# Fitting a minibinder to an antitoxin domain

A methionine sits at the heart of the binding site on this target, an antitoxin Xre/MbcA/ParS-like toxin-binding domain-containing protein from Betaproteobacteria. It belongs to a hydrophobic patch bordered by lysines and arginines.

Target sequence: MLSKTTRSSHRPRNSIKRAGRLKLTMMLLKLFELWQLTTEEKLSTLGMPADYRSVLRRYAHGQAIPGNRDTIDRASHLIAIHQCLRLLFPNNRELAYGWMKTKNKSMHGYSPIEMIDHLGFSGLLIVHRYLSKAVNG

Starting minibinder, 93 residues: NYTEKEKEKAKKEIEKELDKLEKKMKKLKKSKDKEKVKREALEVQKILTKIISMIMAYDLDEDDADKMLARVYDLFTEALDLEQKVDDEENND

Computed backbone of the complex, before any changes:
């Protein structure tokens, strides 16, 4: 067993220690507060099962998000989504922060949070790509 | 996948950018120009998002990444708080 290397090529090394992951966690928790997400919505954005409510509570009390690629990538995309919204609505904080929960005709009547819940990571990418295009176009 | 030379260049670029953002935030906290503060605080956040992406993509040294993310977090929080303060002042007018 090559225990000192990645188990396979599909699981990259985690370059961010617990201390750095804690800072990302604190940023995510701030975003969830600003967006006024329910516990279920927080679980959906993080790709976590519905029975992981206790894990979310531990993040609020100093536990860092895990260092796997999926979770770290989700954190990066969520922070980038926040930035896109602030750039799109620089003078309307209520609209920017409410956008993720608002049903949207461009999302076929779903809210962005519902898109992420239904489509998982792909939904997150669709939302981010839509917003990034809106910022640049 | 990045060479050590590429990682070192990225580290120096990130540290230089963080230095600039920290100086900018110090000035913005003292500024009375509310529109400039809102605009520049958004720019700080935009650059921080890019820095986070670079830290993750370049797989930088773990200790360096920790220090950078702590600075990112402080700046992120400061920029958000400053925007909120300015918005609160405008809505009370």
């Amino acid at each position: 067993m090559l225990s000192k290397t990645t188990r396979s090529s599909h699981r990259p090394r985690n370059s961010i220690k617990r201390a750095g992951r804690l800072k990302l966690t604190m940023m995510l928790l701030k975003l969830f507060e600003l967006w006024q997400l329910t516990t279920e919505e927080k679980l959906s954005t993080l790709g976590m099962p519905a029975d992981y409510r206790s894990v979310l509570r531990r993040y609020a009390h100093g536990q860092a998000i895990p260092g796997n690629r999926d979770t770290i990538d989700r954190a990066s995309h969520l922070i980038a989504i926040h930035q896109c919204l602030r750039l799109l609505f620089p003078n309307n904080r209520e609209l920017a922060y409410g956008w993720m929960k608002t049903k949207n005709k461009s999302m076929h009547g779903y809210s962005p949070i519902e898109m992420i819940d239904h489509l998982g990571f792909s939904g997150l990418l669709i939302v981010h790509r839509y917003l990034s295009k809106a910022v640049n176009g | 996948n990045y060479t050590e030379k590429e990682k070192e260049k990225a580290k120096k670029e990130i540290e230089k950018e963080l230095d600039k953002l920290e100086k900018k935030m110090k000035k913005l906290k003292k500024s009375k120009d509310k529109e400039k503060v809102k605009r520049e605080a958004l720019e700080v956040q935009k650059i921080l998002t890019k820095i986070i992406s670079m830290i993750m993509a370049y797989d930088l040294d773990e200790d360096d990444a920790d220090k950078m993310l702590a600075r990112v977090y402080d700046l992120f929080t400061e920029a958000l708080d400053l925007e909120q303060k300015v918005d609160d002042e405008e809505n009370n007018d």

That methionine, target M27, starts out covered by binder I52 from helix 2 and V72, Y73 and F76 from helix 3. All structures and outcomes here are computed, and real binding may differ. Each variant is made from the best design so far, called the template, and compared with it. Substitutions are always in the binder.

## 1. Positions 42 and 49

What happens when helix 2 takes L to Q at position 42 and T to Y at position 49?

Result: The variant ranks worse. L42 rests against target R86 and P90, whereas Q42 keeps only P90, adding a hydrogen bond to its backbone. Y49 retains target A80 and reaches H128. Lost hydrophobic packing or added bulk could be responsible.

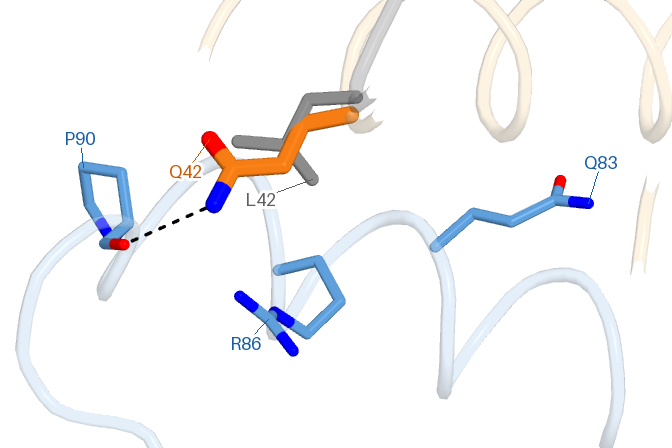
L to Q at position 42 beside target Q83, R86 and P90, with the old side chain gray, the new one orange and target residues blue. In every panel, a dashed line is a polar contact in that particular model; the discussion ignores those that don't recur across predictions.

## 2. Positions 73 and 80

How does helix 3 respond to Y to F at position 73 and L to F at position 80?

Result: A large predicted loss. The binder adopts a different pose, with residue 73 leaving target K23, M26 and M27 for I16, G20 and L24. Residue 80 keeps target K30 but trades L34 for M27 and H82. Even conservative substitutions can rearrange a modelled interface.

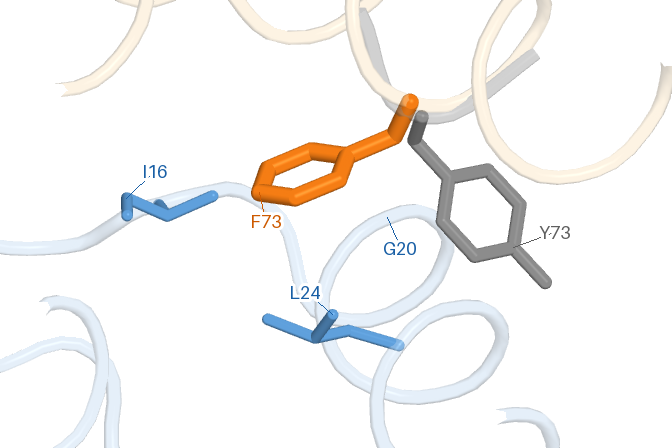
Y to F at position 73 near target I16, G20 and L24, with the old binder laid onto the new pose.

## 3. Positions 38 and 62

What follows from two charge reversals, K to E at position 38 and E to R at position 62?

Result: The pair is predicted to be neutral and is not kept. E38 in helix 2 gains a salt bridge to target R93, while R62 in helix 3 lies against target S15 and K17 as the glutamate does. The effects may be small, or may cancel.

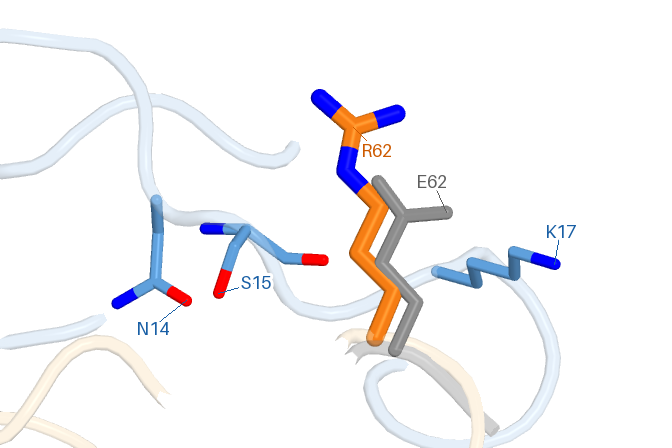
E to R at position 62, with target N14, S15 and K17.

## 4. Position 63

Does removing a helix 3 charge, with D to T at position 63, matter?

Result: The ranking is about the same, and the template stays. D63 forms a salt bridge with target K17, which threonine only grazes. That bridge apparently contributes little here.

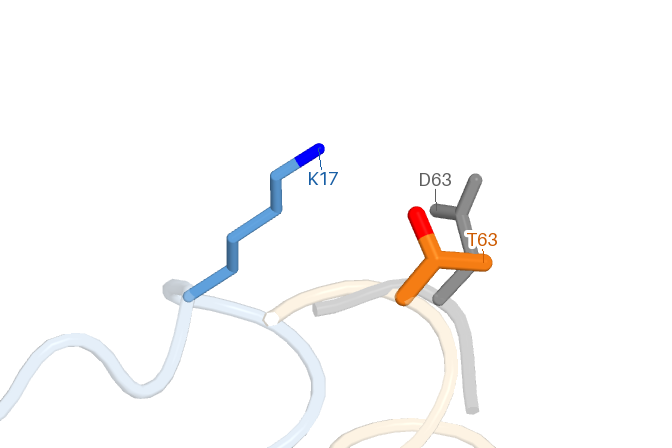
D to T at position 63 beside target K17.

## 5. Position 66

What about D to Q at position 66, one turn along?

Result: This is predicted to be neutral, so D66 remains. Glutamine still meets target K17 but lacks the hydrogen bond to the G20 backbone. A new contact between binder L69 and target L24 may compensate.

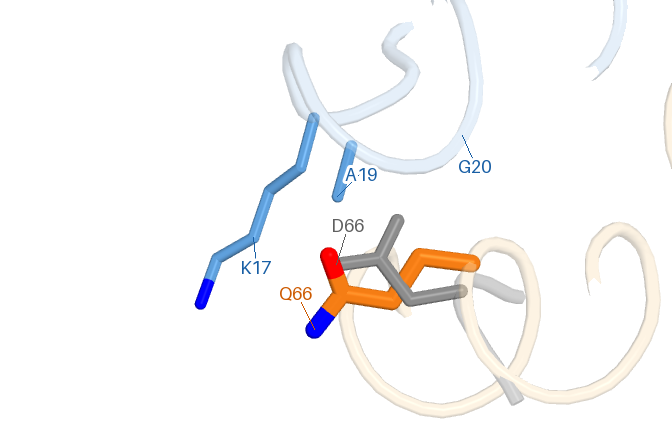
D to Q at position 66, with target K17, A19 and G20.

## 6. Positions 56 and 84

How do M to F at position 56 and Q to E at position 84 fare?

Result: The variant is predicted to bind more tightly and becomes the template. F56 in helix 2 keeps the methionine's hydrophobic partners, target I16, L24 and I72, while leaving S76. In helix 3, Q84 scarcely reaches target R93, but E84 forms salt bridges with both K30 and R93. Each suits its surroundings, so either could supply the gain.

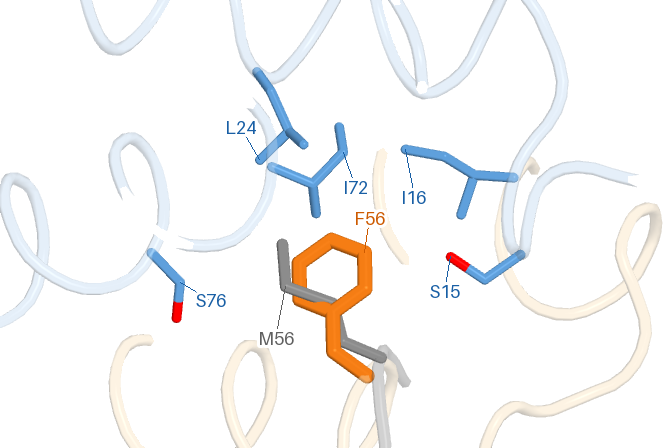
M to F at position 56 among target S15, I16, L24, I72 and S76.

## 7. Position 76

What does adding a hydroxyl in helix 3, through F to Y at position 76, do?

Result: It ranks far worse. The ring stays on target M27, and its packing against H82 becomes a hydrogen bond. Meanwhile binder Q45 loses its bond to that histidine, and binder L42 and K46 lose their contacts with target Q83. In this template, the hydroxyl may compete with helix 2.

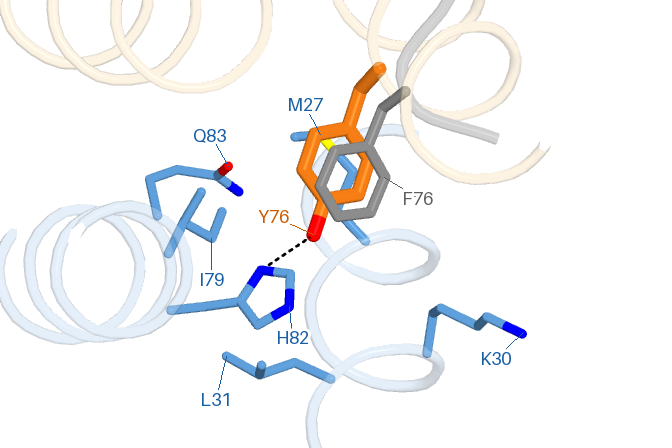
F to Y at position 76, with target M27, K30, L31, I79, H82 and Q83.

## 8. Positions 45 and 49

How does helix 2 take Q to H at position 45 and T to N at position 49?

Result: The pair is expected to hurt. H45 lies against target Q83 and R86, giving up the glutamine's hydrogen bond to H82. N49 keeps target A80 and adds Q83. The missing bond is a plausible cause, though neither substitution is tested alone.

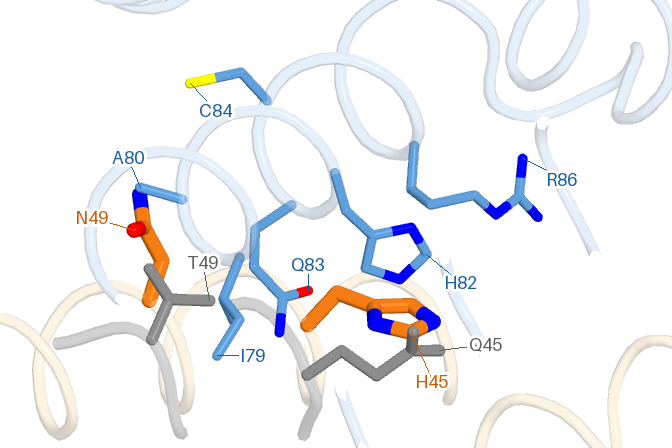
T to N at position 49 and Q to H at position 45, facing target A80, H82, Q83 and R86.

## 9. Positions 66 and 77

What comes of D to S at position 66 with T to I at position 77, both in helix 3?

Result: A predicted gain, and both carry forward. Serine gives up the aspartate's hydrogen bonds to the target backbone at K17 and G20. I77 settles against target K30, where threonine has no lasting contact, and binder A70 meets target K23. Packing along these lysines' hydrocarbon stems may outweigh the lost bonds.

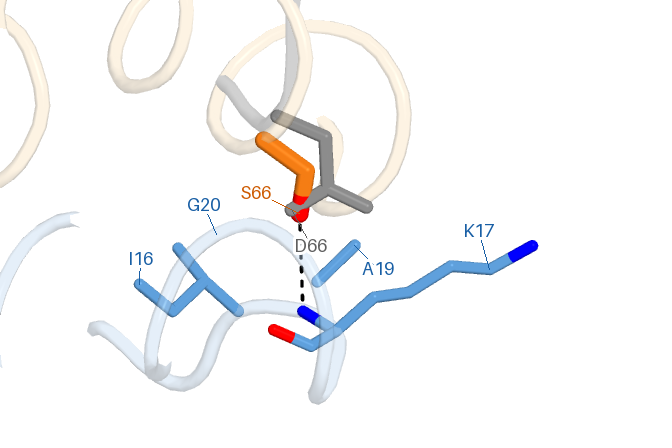
D to S at position 66 near target I16, K17, A19 and G20.

## 10. Position 73

How does a larger ring, Y to W at position 73, compare?

Result: It is predicted to bind more weakly. Tryptophan keeps target K23 and M27 and exchanges M26 for L24 and I79. The binder shifts, and its K46, T49 and I52 each lose a contact, suggesting that the ring fits at the expense of helix 2.

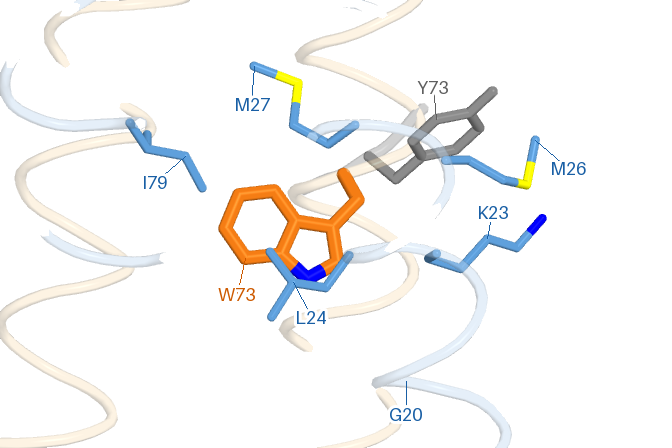
Y to W at position 73 among target G20, K23, L24, M26, M27 and I79.

## 11. Positions 49 and 68

What is the effect of T to F at position 49 and M to L at position 68?

Result: The pair is predicted to be strongly deleterious. F49 touches the same target residues as threonine, A80 and Q83, and residue 68 has no stable target contact in either form. Binder I52 loses target I79, and binder V72 loses target M27. The ring may prop the surfaces apart, although L68 could also disturb the binder internally.

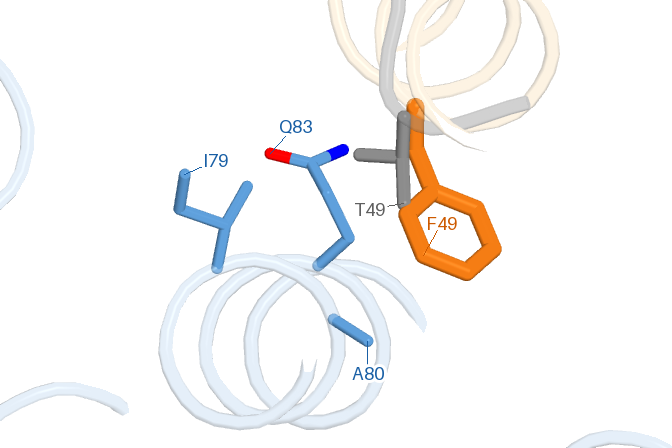
T to F at position 49 beside target I79, A80 and Q83.

## 12. Positions 57 and 59

Where helix 2 runs into a loop, what do A to H at position 57 and D to F at position 59 bring?

Result: A predicted loss. D59 hydrogen-bonds to the backbone of target N14, while F59 merely brushes target R69. Like the alanine, H57 finds no regular partner on the target. The loss may reflect a ring's inability to replace that polar bond.

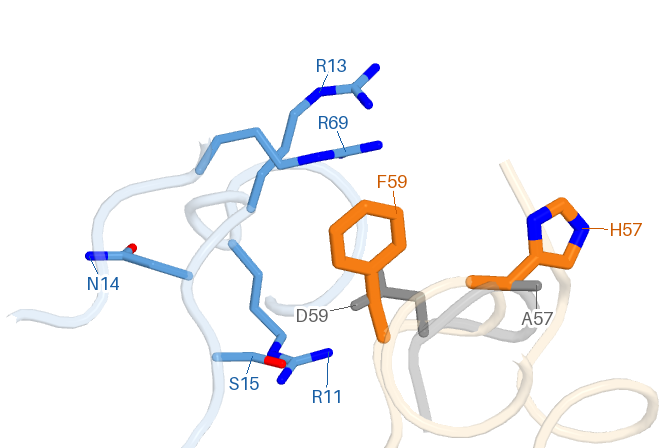
D to F at position 59 and A to H at position 57, with target R11, R13, N14, S15 and R69.

## 13. Positions 38 and 63

What if two charges go, through K to L at position 38 and D to Q at position 63?

Result: The variant ranks far worse. Residue 38 remains marginal, Q63 trades the salt bridge with target K17 for contact with I16, and binder I77 loses target K30. Since losing that bridge is neutral in variant 4, the contacts do not readily explain so large a drop.

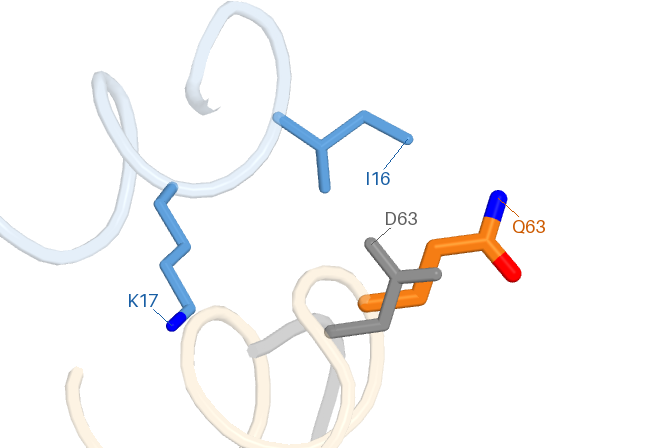
D to Q at position 63 beside target I16 and K17.

## 14. Position 76

How does F to Y at position 76 fare in the current template?

Result: It is predicted to be beneficial and is kept. The ring retains target M27 and H82, adds I79 and hydrogen-bonds to Q83. Unlike in variant 7, binder Q45 keeps its bond to target H82. Some helix 2 packing is lost, but binder F56, D59 and E62 gain polar contacts with target N14, R11 and S15, respectively. The two templates differ only at positions 66 and 77, which may alter where the hydroxyl lands.

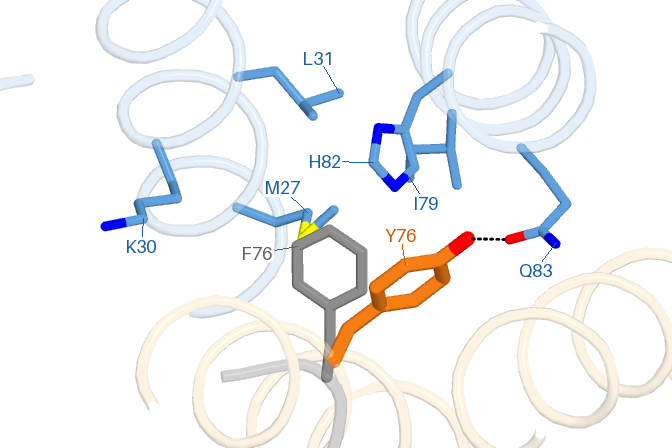
F to Y at position 76 among target M27, K30, L31, I79, H82 and Q83.

## 15. Positions 57 and 74

What follows from A to F at position 57 and D to S at position 74?

Result: Binding is predicted to weaken. F57 finds no consistent contact, and S74 in helix 3 loses the aspartate's salt bridge to target K23. Target H82 also switches its hydrogen bond from binder Q45 to Y76, echoing variant 7. Either disturbance could contribute.

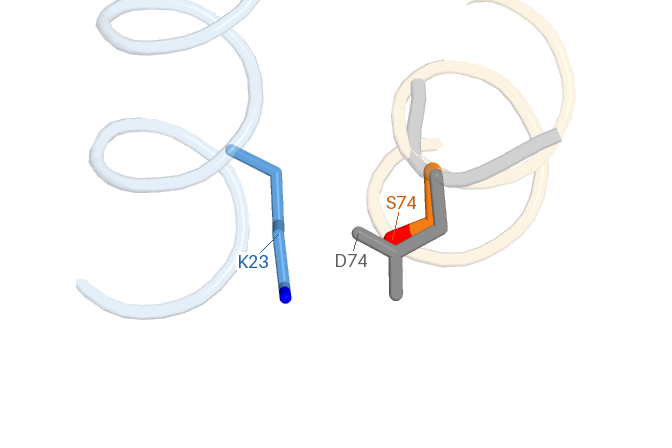
D to S at position 74 beside target K23.

## 16. Positions 46 and 59

What do K to Y at position 46 and D to E at position 59 do together?

Result: They are expected to hurt. Y46 rests on target Q83 and L87, which the lysine hardly reaches. E59 pairs with target R69, abandoning the aspartate's salt bridges to R11 and R13. The pose shifts, and binder Q45 loses its bond to target H82. Length may matter as well as charge at position 59, though Y46 could also drive the shift.

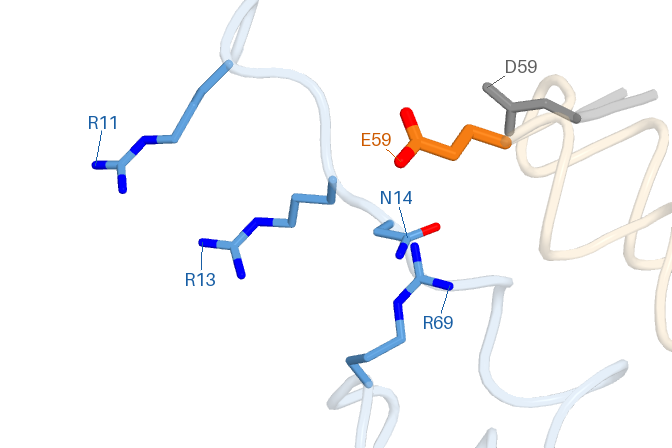
D to E at position 59, with target R11, R13, N14 and R69.

## 17. Positions 46 and 73

How do K to H at position 46 and Y to R at position 73 fare?

Result: A large predicted loss. The variant has no reliable pose, so its contacts cannot be read. Y73 lies against target K23, L24, M27 and I79, and a positive charge probably suits that largely hydrophobic spot poorly. The share due to H46 is unknown.

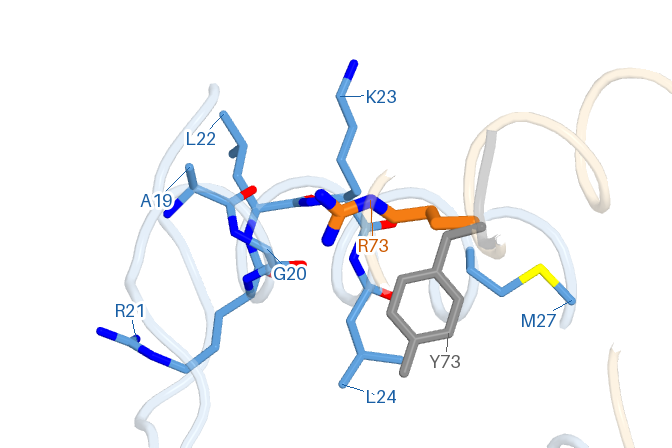
Y to R at position 73 near target G20, K23, L24 and M27, with the variant laid onto the template's pose.

## What the target favors

The best design is variant 14: NYTEKEKEKAKKEIEKELDKLEKKMKKLKKSKDKEKVKREALEVQKILTKIISMIFAYDLDEDDASKMLARVYDLYIEALDLEEKVDDEENND

It carries F56, S66, Y76, I77 and E84, ranks far better than the start and has a confidently predicted interface.

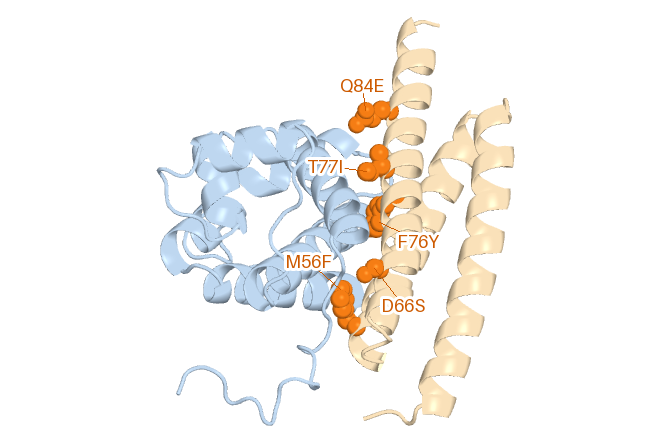
The final complex, with the target pale blue, the binder pale orange and side chains that differ from the start as orange spheres.

The predictions favor a hydrophobic center, with binder Y73, Y76, I77 and L80 around target M27, binder I52 on target I79, and binder F56 and L69 on target I16. They favor glutamine at position 45 bonded to target H82, and tyrosine at position 76 where that bond survives.

Around the center, they favor acids facing the target's basic rim: binder D59 with target R11 and R13, D74 with target K23, D81 and E84 with target K30, E83 with target R86, and D87 with target R93.

The predictions argue against replacing binder Y73 or D59, or enlarging T49, although most of that evidence comes from paired substitutions. They also depend on context, since the same hydroxyl at position 76 is expected to hurt one template badly and help another.